A tryptophan on a helix of muconolactone Delta-isomerase, from Actinomycetes, was the most distinctive residue of the site studied here. Beside it ran a loop of prolines and aromatic residues, and a second loop presented a proline and a pair of aspartates. An 87-residue minibinder was varied against this surface, each mutant being compared with the baseline, the best design up to that point. All structures and binding outcomes were predictions, with no experimental measurement behind them.

Target sequence: MARFAVRMEVDLPADMDPDAKADLLAREKAWSQQWQRSGEWVSIWRCVGEYANLSIFEVRDNEQLHEILWGLPLFPYMTMQVTPLATHPSDIHA

Starting binder sequence: SWGDPLLKFVRKVQRQPLSPEVKAVAARLEAALERGDIEEVEGLIENFAENADPNDPDAQQFAPHLQPMLAHAHRRYRKEQAEAQNQ

Structure prediction before any mutation:
Amino acid sequence: MARFAVRMEVDLPADMDPDAKADLLAREKAWSQQWQRSGEWVSIWRCVGEYANLSIFEVRDNEQLHEILWGLPLFPYMTMQVTPLATHPSDIHA
Amino acid sequence: SWGDPLLKFVRKVQRQPLSPEVKAVAARLEAALERGDIEEVEGLIENFAENADPNDPDAQQFAPHLQPMLAHAHRRYRKEQAEAQNQ
Repeated sequence: MARFAVRMEVDLPADMDPDAKADLLAREKAWSQQWQRSGEWVSIWRCVGEYANLSIFEVRDNEQLHEILWGLPLFPYMTMQVTPLATHPSDIHA
Repeated sequence: SWGDPLLKFVRKVQRQPLSPEVKAVAARLEAALERGDIEEVEGLIENFAENADPNDPDAQQFAPHLQPMLAHAHRRYRKEQAEAQNQ
């Protein structure tokens, strides 16, 4: 298993058709919830004051993370920062 | 301009280590967008959607984004044409 922190910032065009936008957002939510239910998308948090999230993933490998991120309906409108994570020696659970 | 969201996307895609097929169509889309040639952009997207290699995971991940973005680009283009006629 490989663990990552991913910060996803969203910048949607203001002139999107409202019905197309609603559909896009619904598909985005369904995609994220699918991976949350299966366990790969461990947590998702609102970055306070921003249209952005900070998420923790535990995936099989880099290829699975790539599949999840590129499959996001909002991917074309996102800026992402991917940080690979390892076990920290100060972790009381290590 | 009508193509700015799509132009931003194809430039982002070209910075990734992707299959030659995706990099080639993204480069052609970029050039057509820089020329303002919406007919060429449409043709490139439609051709890619029909002919993308089903065994290329990069192509399969790239293709589904293009049609919604083209629809948005067409709406923006029509709005720009209407605004130009009012000047």

In the starting model, binder helix 4 lay along the site, with Gln61 and Phe62 against target Trp70, His65 and Met69 against target Pro76, and His72, Arg75 and Arg76 at the acidic loop. From binder helix 1, Phe9 and Lys12 met target Phe75. All substitutions refer to the binder.

The predicted affinity of p.Gln61Met/p.His65Val was severely compromised. These helix 4 residues had hydrogen-bonded to the target backbone, Gln61 at Gly71 and His65 at Trp70, and the mutant could not be placed reliably on the target. Neither new side chain can form such bonds, a plausible cause, although the effects of the two could not be separated.

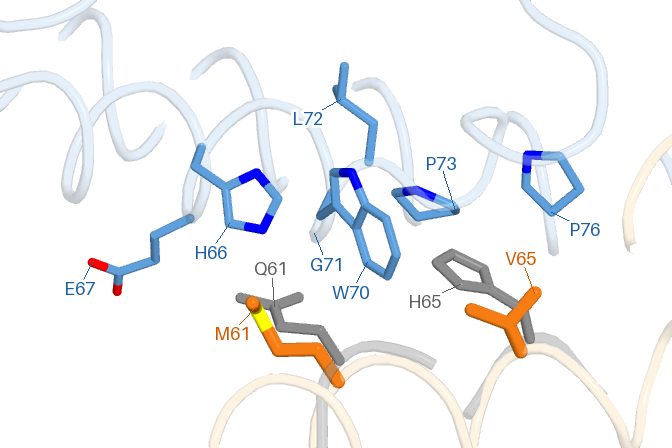
The p.Gln61Met/p.His65Val mutant is laid onto the earlier pose near target Trp70, Gly71 and Pro76, with old side chains gray, new ones orange and target residues blue. These views use one predicted model apiece and draw its polar contacts as dashes; the text counts only contacts that most of the models share.

The computed effect of p.Asp58Val/p.Gln61Glu/p.Met69Leu, all in helix 4, was highly unfavorable for binding. Asp58 had only grazed target His66 and Trp70, while Met69 had rested on target Pro76 and Tyr77. No dependable complex emerged. Glutamate lacks the amide donor of Gln61, which may have cost the bond to the target backbone, but any of the substitutions could have contributed.

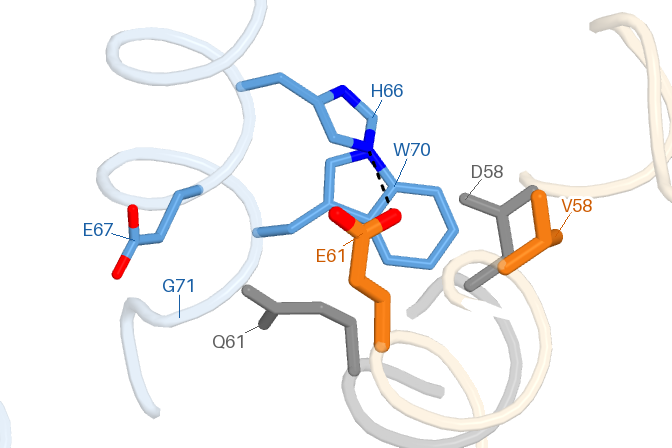
Substitutions p.Asp58Val/p.Gln61Glu are shown with target His66, Glu67, Trp70 and Gly71.

In our computational screen, p.Asp58Glu was predicted to strengthen binding greatly. Where aspartate had scarcely reached the target, Glu58 hydrogen-bonded to target His66, lay against target Trp70 and bonded to that tryptophan through its own backbone. The extra methylene apparently supplied the necessary reach without altering the charge. Binder His65 also gained contact with target Trp70, and binder Arg75 formed a salt bridge with target Asp17. This mutant became the baseline.

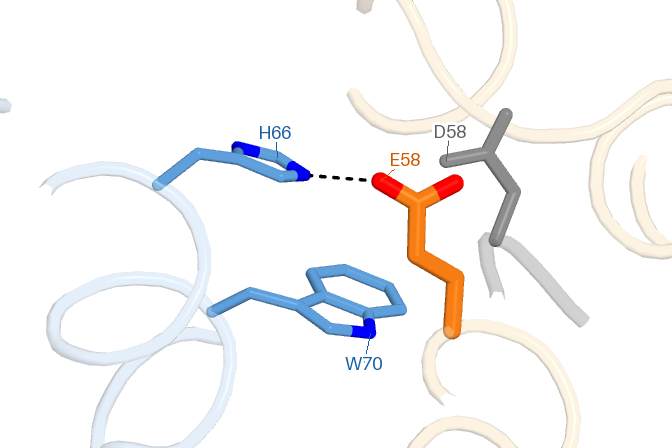
Substitution p.Asp58Glu is shown with target His66 and Trp70.

The substitution p.Met69Leu made modelled binding much weaker. Leucine covered target Pro76 and Tyr77 as methionine had, so the local contacts offered little explanation. Elsewhere, binder Glu58 lost its bond to target His66, and binder Pro5 and Phe9 parted from target Pro13 and Trp70, respectively. The branched side chain may have shifted the seating of the binder in this background.

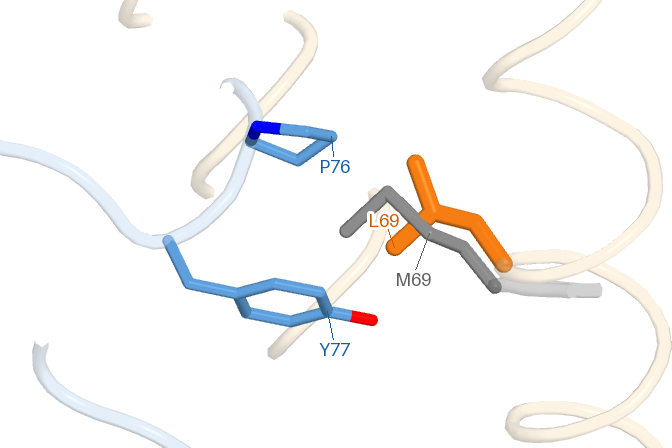
Substitution p.Met69Leu is shown with target Pro76 and Tyr77.

Here p.Val25Phe lowered predicted binding. Neither residue at this helix 2 position held a lasting contact with the target, yet binder Pro5, Phe9 and Glu58 lost the same interactions as in the preceding mutant. The bulky ring perhaps disturbed the packing of the binder's own helices.

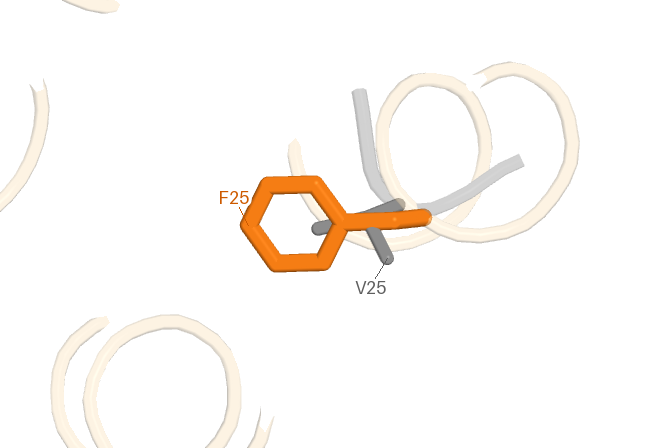
Substitution p.Val25Phe is shown, with no target residue near enough to draw.

Predicted affinity for p.Val22Leu/p.Gln61Met/p.Phe62Met was compromised. In helix 2, Leu22 gave up a marginal contact with target Trp70. Met61 lay against target Glu67 and Trp70 but left Gly71, and Met62 merely brushed the tryptophan on which phenylalanine had rested. Binder Phe9 and Leu18 also withdrew from it, so a looser enclosure of the indole was a likely cause.

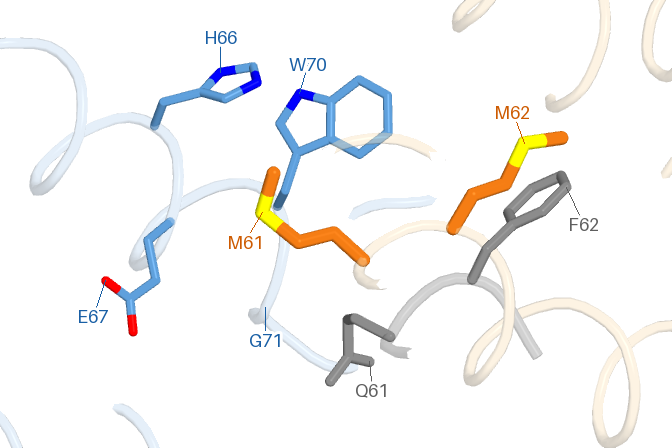
Substitutions p.Gln61Met/p.Phe62Met are shown with target His66, Glu67, Trp70 and Gly71.

The modelled effect of p.Gln61Ala/p.Arg76Val was strongly unfavorable for binding. Ala61 retained target Trp70 but no longer reached Gly71. Further along helix 4, Val76 could not replace the salt bridge to target Asp15, and the bridge from binder Arg75 to target Asp17 also disappeared. Both ends of the interface thus lost contacts, and their shares in the outcome remained unresolved.

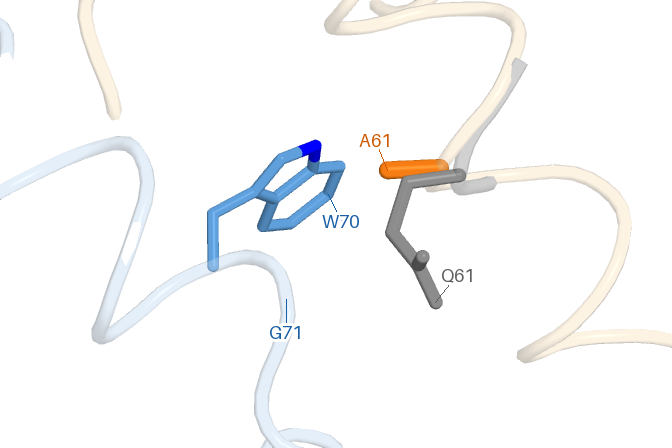
Substitution p.Gln61Ala is shown with target Trp70 and Gly71.

The mutant p.Pro68Glu was predicted to weaken binding markedly. This helix 4 proline had hardly met target Arg27, whereas glutamate formed a salt bridge with it. However, binder Phe9 and His65 lost contact with target Trp70, and binder His72 lost its hydrogen bond to target Asp15. The new ion pair seemed poor compensation for these disturbances.

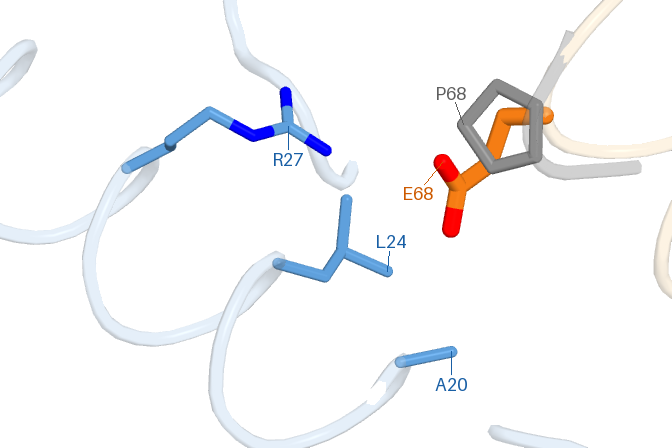
Substitution p.Pro68Glu is shown with target Ala20, Leu24 and Arg27.

Introducing p.Glu58Ile/p.His65Ile/p.Arg75Asn made computed binding far weaker. In the baseline, Glu58 had bonded to target His66, His65 to the backbone of target Trp70, and Arg75 to target Asp17. Isoleucine offers no side-chain hydrogen bond and asparagine no positive charge, and the combined loss probably explained why no credible binding arrangement was found.

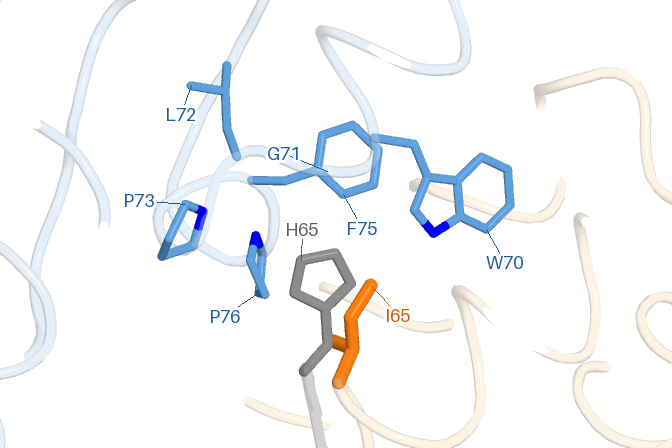
Substitution p.His65Ile is shown with target residues including Trp70, Pro73 and Pro76.

On its own, p.Glu58Met lowered predicted binding. Methionine still lay against target Trp70, but the hydrogen bonds from position 58 to that residue and to target His66 were gone, and binder Phe9 and His65 slipped off the tryptophan. Length alone therefore appeared insufficient, and the polar tip of glutamate probably mattered as well.

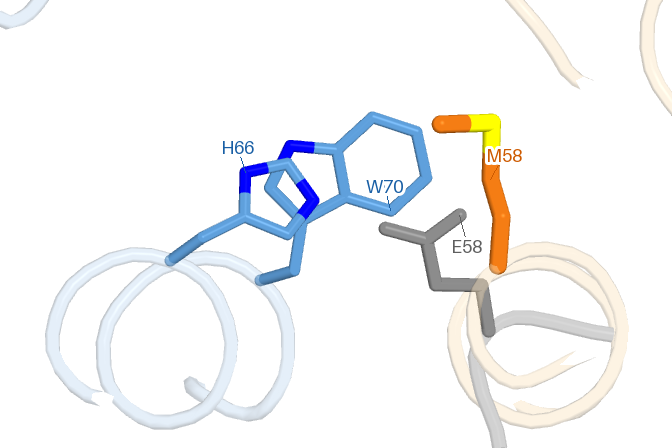
Substitution p.Glu58Met is shown with target His66 and Trp70.

The predicted affinity of p.Gln16Val/p.Pro17Gly/p.Met69Leu was improved. Val16, at the end of helix 1, skimmed target His66, Trp70 and Phe75, where glutamine had skimmed only Phe75. In the adjoining loop, Gly17 exchanged a faint contact with target His66 for one with Trp70. Leu69 kept target Pro76 and Tyr77, while binder His65 and Pro68 gained target Phe75 and Leu24, respectively, although some packing around the tryptophan was lost. Because p.Met69Leu alone had fared badly on the same baseline, the changes at 16 and 17 were jointly implicated, perhaps through a more flexible loop that let the binder resettle. All three were carried forward.

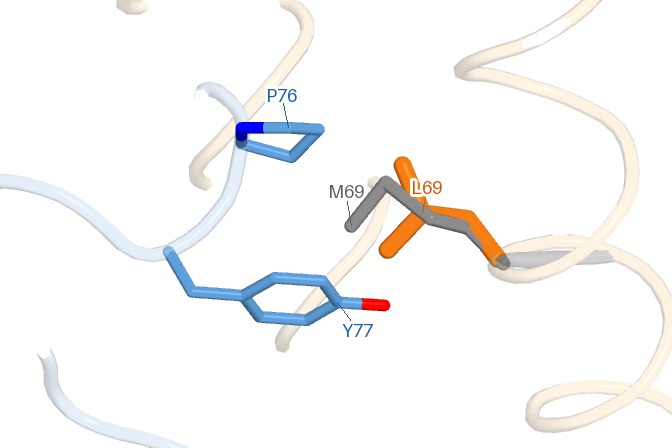
Substitution p.Met69Leu is shown beside target Pro76 and Tyr77.

The computed effect of p.Val13Gly/p.Gly17Ser/p.Gln61Leu was very unfavorable for binding. Removing the valine side chain from helix 1 nearly abolished its contact with target Trp70, while Ser17 remained as peripheral as glycine. Leu61 traded target Gly71 for Glu67, and the recently acquired contacts with target Phe75 and Leu24 vanished. Lost packing, a helix destabilized by glycine and the missing amide were all possible causes.

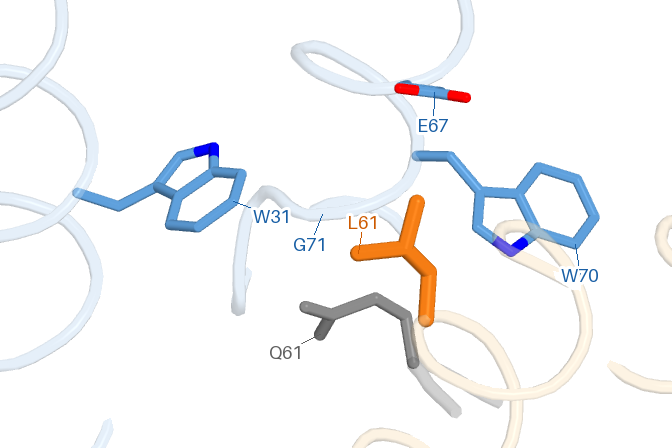
Substitution p.Gln61Leu is shown with target Trp31, Glu67, Trp70 and Gly71.

In the screen, p.Gly43Ser was predicted to leave binding essentially unchanged. This helix 3 position made no persistent target contact with either residue, consistent with tolerance of a small change outside the interface. The baseline was retained.

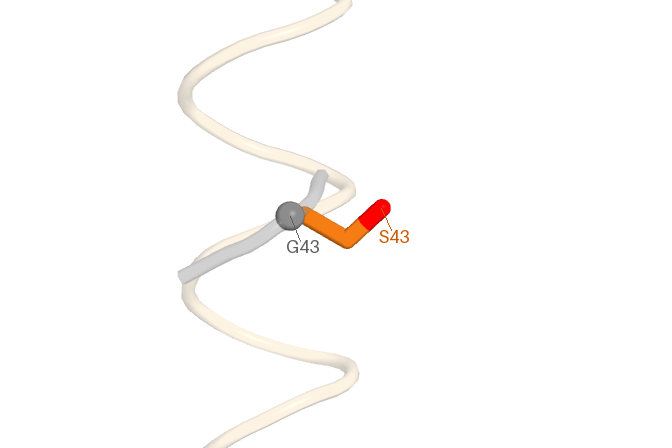
Substitution p.Gly43Ser is shown, with no target residue within drawing distance.

The substitution p.Arg76Gln made modelled binding weaker. Glutamine still reached target Asp15, but a neutral hydrogen bond replaced the salt bridge, and neighboring binder Arg75 lost its bridge to target Asp17. This isolated change suggested that the acidic loop favored positive charge at position 76 over polarity alone.

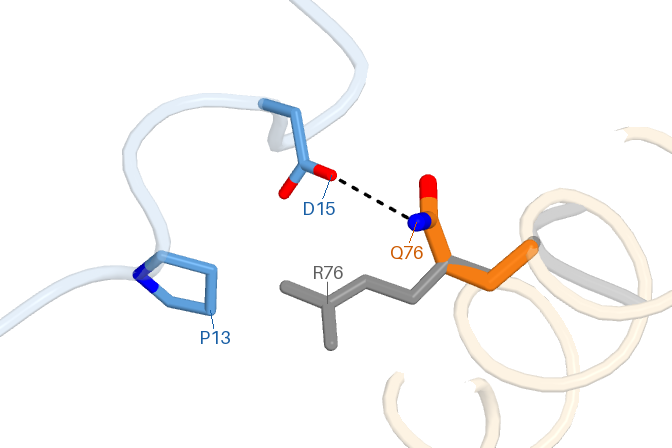
Substitution p.Arg76Gln is shown with target Pro13 and Asp15.

Here p.Val16Met/p.Asn55Asp/p.Glu58Tyr kept predicted binding roughly steady. Binder Met16 settled against target Trp70 and Phe75, while loop position 55 stayed out of the interface. Tyr58 kept the backbone bond to target Trp70 and leaned on target His66 instead of hydrogen-bonding to it. Other binder residues gained packing on the tryptophan, but Lys12 and His65 lost interactions with target Phe75. Gains and losses may have cancelled, and the mutant was not adopted.

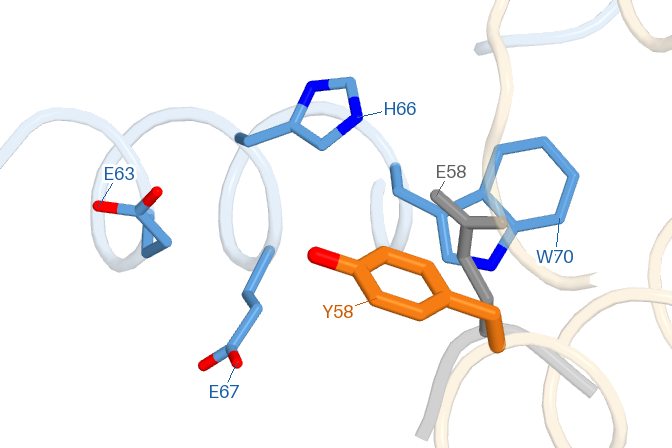
Substitution p.Glu58Tyr is shown with target Glu63, His66, Glu67 and Trp70.

Predicted affinity for p.Pro5Phe/p.Phe9Ile/p.His65Met was severely compromised. In helix 1, Pro5 had met target Pro13 and Phe9 had covered target Phe75 and Pro76. His65 had combined its bond to the target backbone with packing against target Pro73, Phe75 and Pro76. As with the earlier replacements of His65, the complex could not be modelled with confidence, which pointed to the histidine without isolating it.

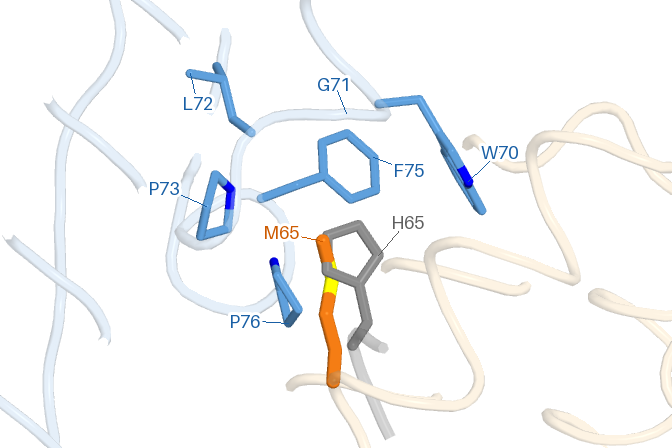
Substitution p.His65Met is shown with target residues including Trp70, Pro73, Phe75 and Pro76.

The computed effect of p.Lys12Thr was approximately neutral for binding. From helix 1, lysine had lain along target Phe75 and bonded to the backbone of target Phe75 and Met78, whereas the shorter threonine sustained no contact. Bonds made by a flexible lysine may have yielded little net benefit in competition with water. The baseline kept Lys12.

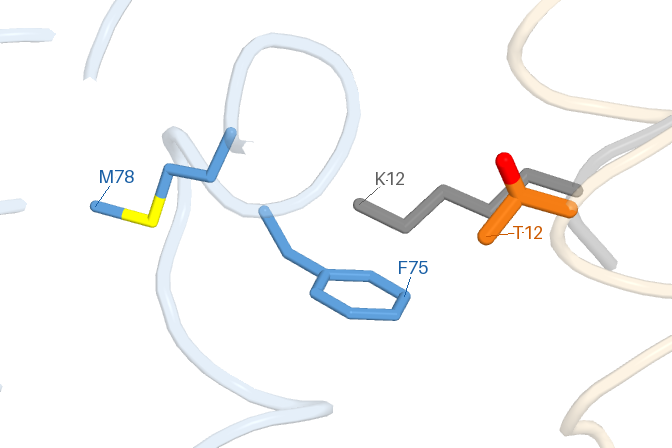
Substitution p.Lys12Thr is shown with target Phe75 and Met78.

The mutant p.Pro64Lys/p.His72Leu was predicted to strengthen binding. Leu72 preserved the contact with target Pro13 and packed against target Asp15, to which histidine had hydrogen-bonded. Position 64 had no stable target contact before or after. Leucine may have suited the nonpolar proline ring, or removing a proline may have steadied helix 4, and no mutant distinguished these explanations. Both substitutions entered the baseline.

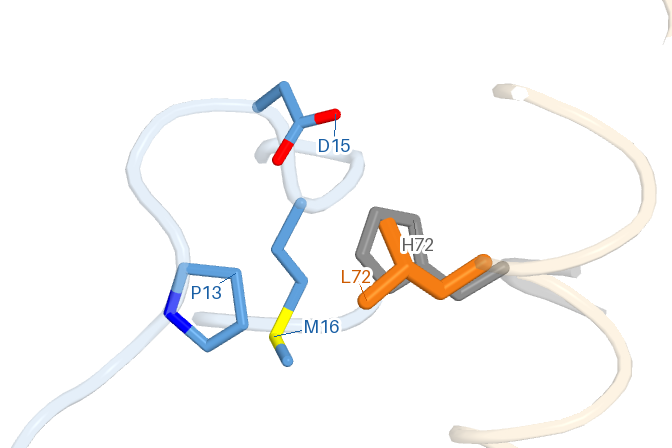
Substitution p.His72Leu is shown with target Pro13, Asp15 and Met16.

Introducing p.Lys12Leu/p.Phe62Met made predicted binding little different. Leu12 lost the bonds to the target backbone and only grazed target Phe75, again suggesting that the lysine was dispensable. Met62 stayed against target Trp70, so a flexible hydrophobic side chain could apparently stand in for the ring in this background. The baseline was unchanged.

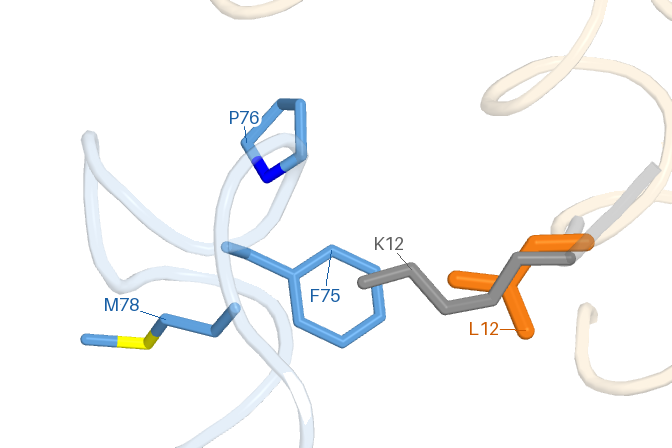
Substitution p.Lys12Leu is shown with target Phe75, Pro76 and Met78.

The best design overall carried p.Gln16Val/p.Pro17Gly/p.Asp58Glu/p.Pro64Lys/p.Met69Leu/p.His72Leu. Its interface was modelled with confidence, and its predicted binding was far better than that of the starting design.

Final binder sequence: SWGDPLLKFVRKVQRVGLSPEVKAVAARLEAALERGDIEEVEGLIENFAENADPNDPEAQQFAKHLQPLLALAHRRYRKEQAEAQNQ

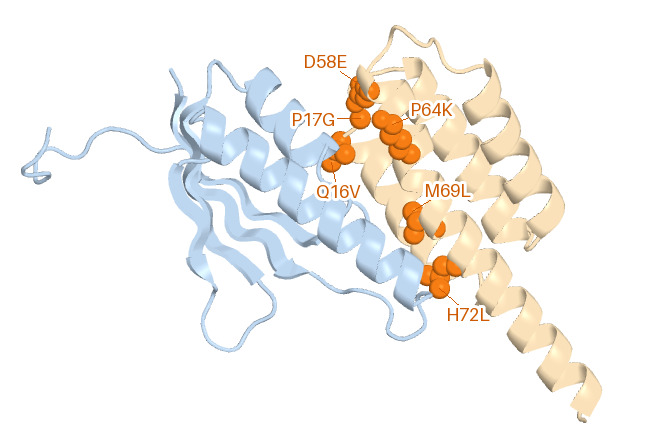
The final complex is shown with the target pale blue, the binder pale orange and side chains that differ from the start as orange spheres.

Taken together, the predictions favored a binder that surrounded target Trp70 with nonpolar surface from Phe9, Val13 and Phe62, supported by the polar residues Glu58, Gln61 and His65. The clearest evidence concerned position 58, which favored a long side chain with a polar end: glutamate surpassed aspartate and methionine, and tyrosine was tolerated in combination, although the bond to target His66 was absent from the final model. Every mutant that replaced Gln61 or His65 fared worse, though neither was changed alone.

Further along helix 4, the predictions favored hydrophobic residues at 69, against target Pro76 and Tyr77, and at 72, against target Pro13, with the caveat that both leucines succeeded only alongside other substitutions. Arginines at 75 and 76 matched target Asp17 and Asp15, while binder positions 12 and 43 tolerated the changes tried. The changes to avoid, on this computed evidence, were neutralizing Arg76, placing glutamate at 68 or a bulky ring at 25, and exchanging the polar residues around the target tryptophan for purely hydrophobic ones.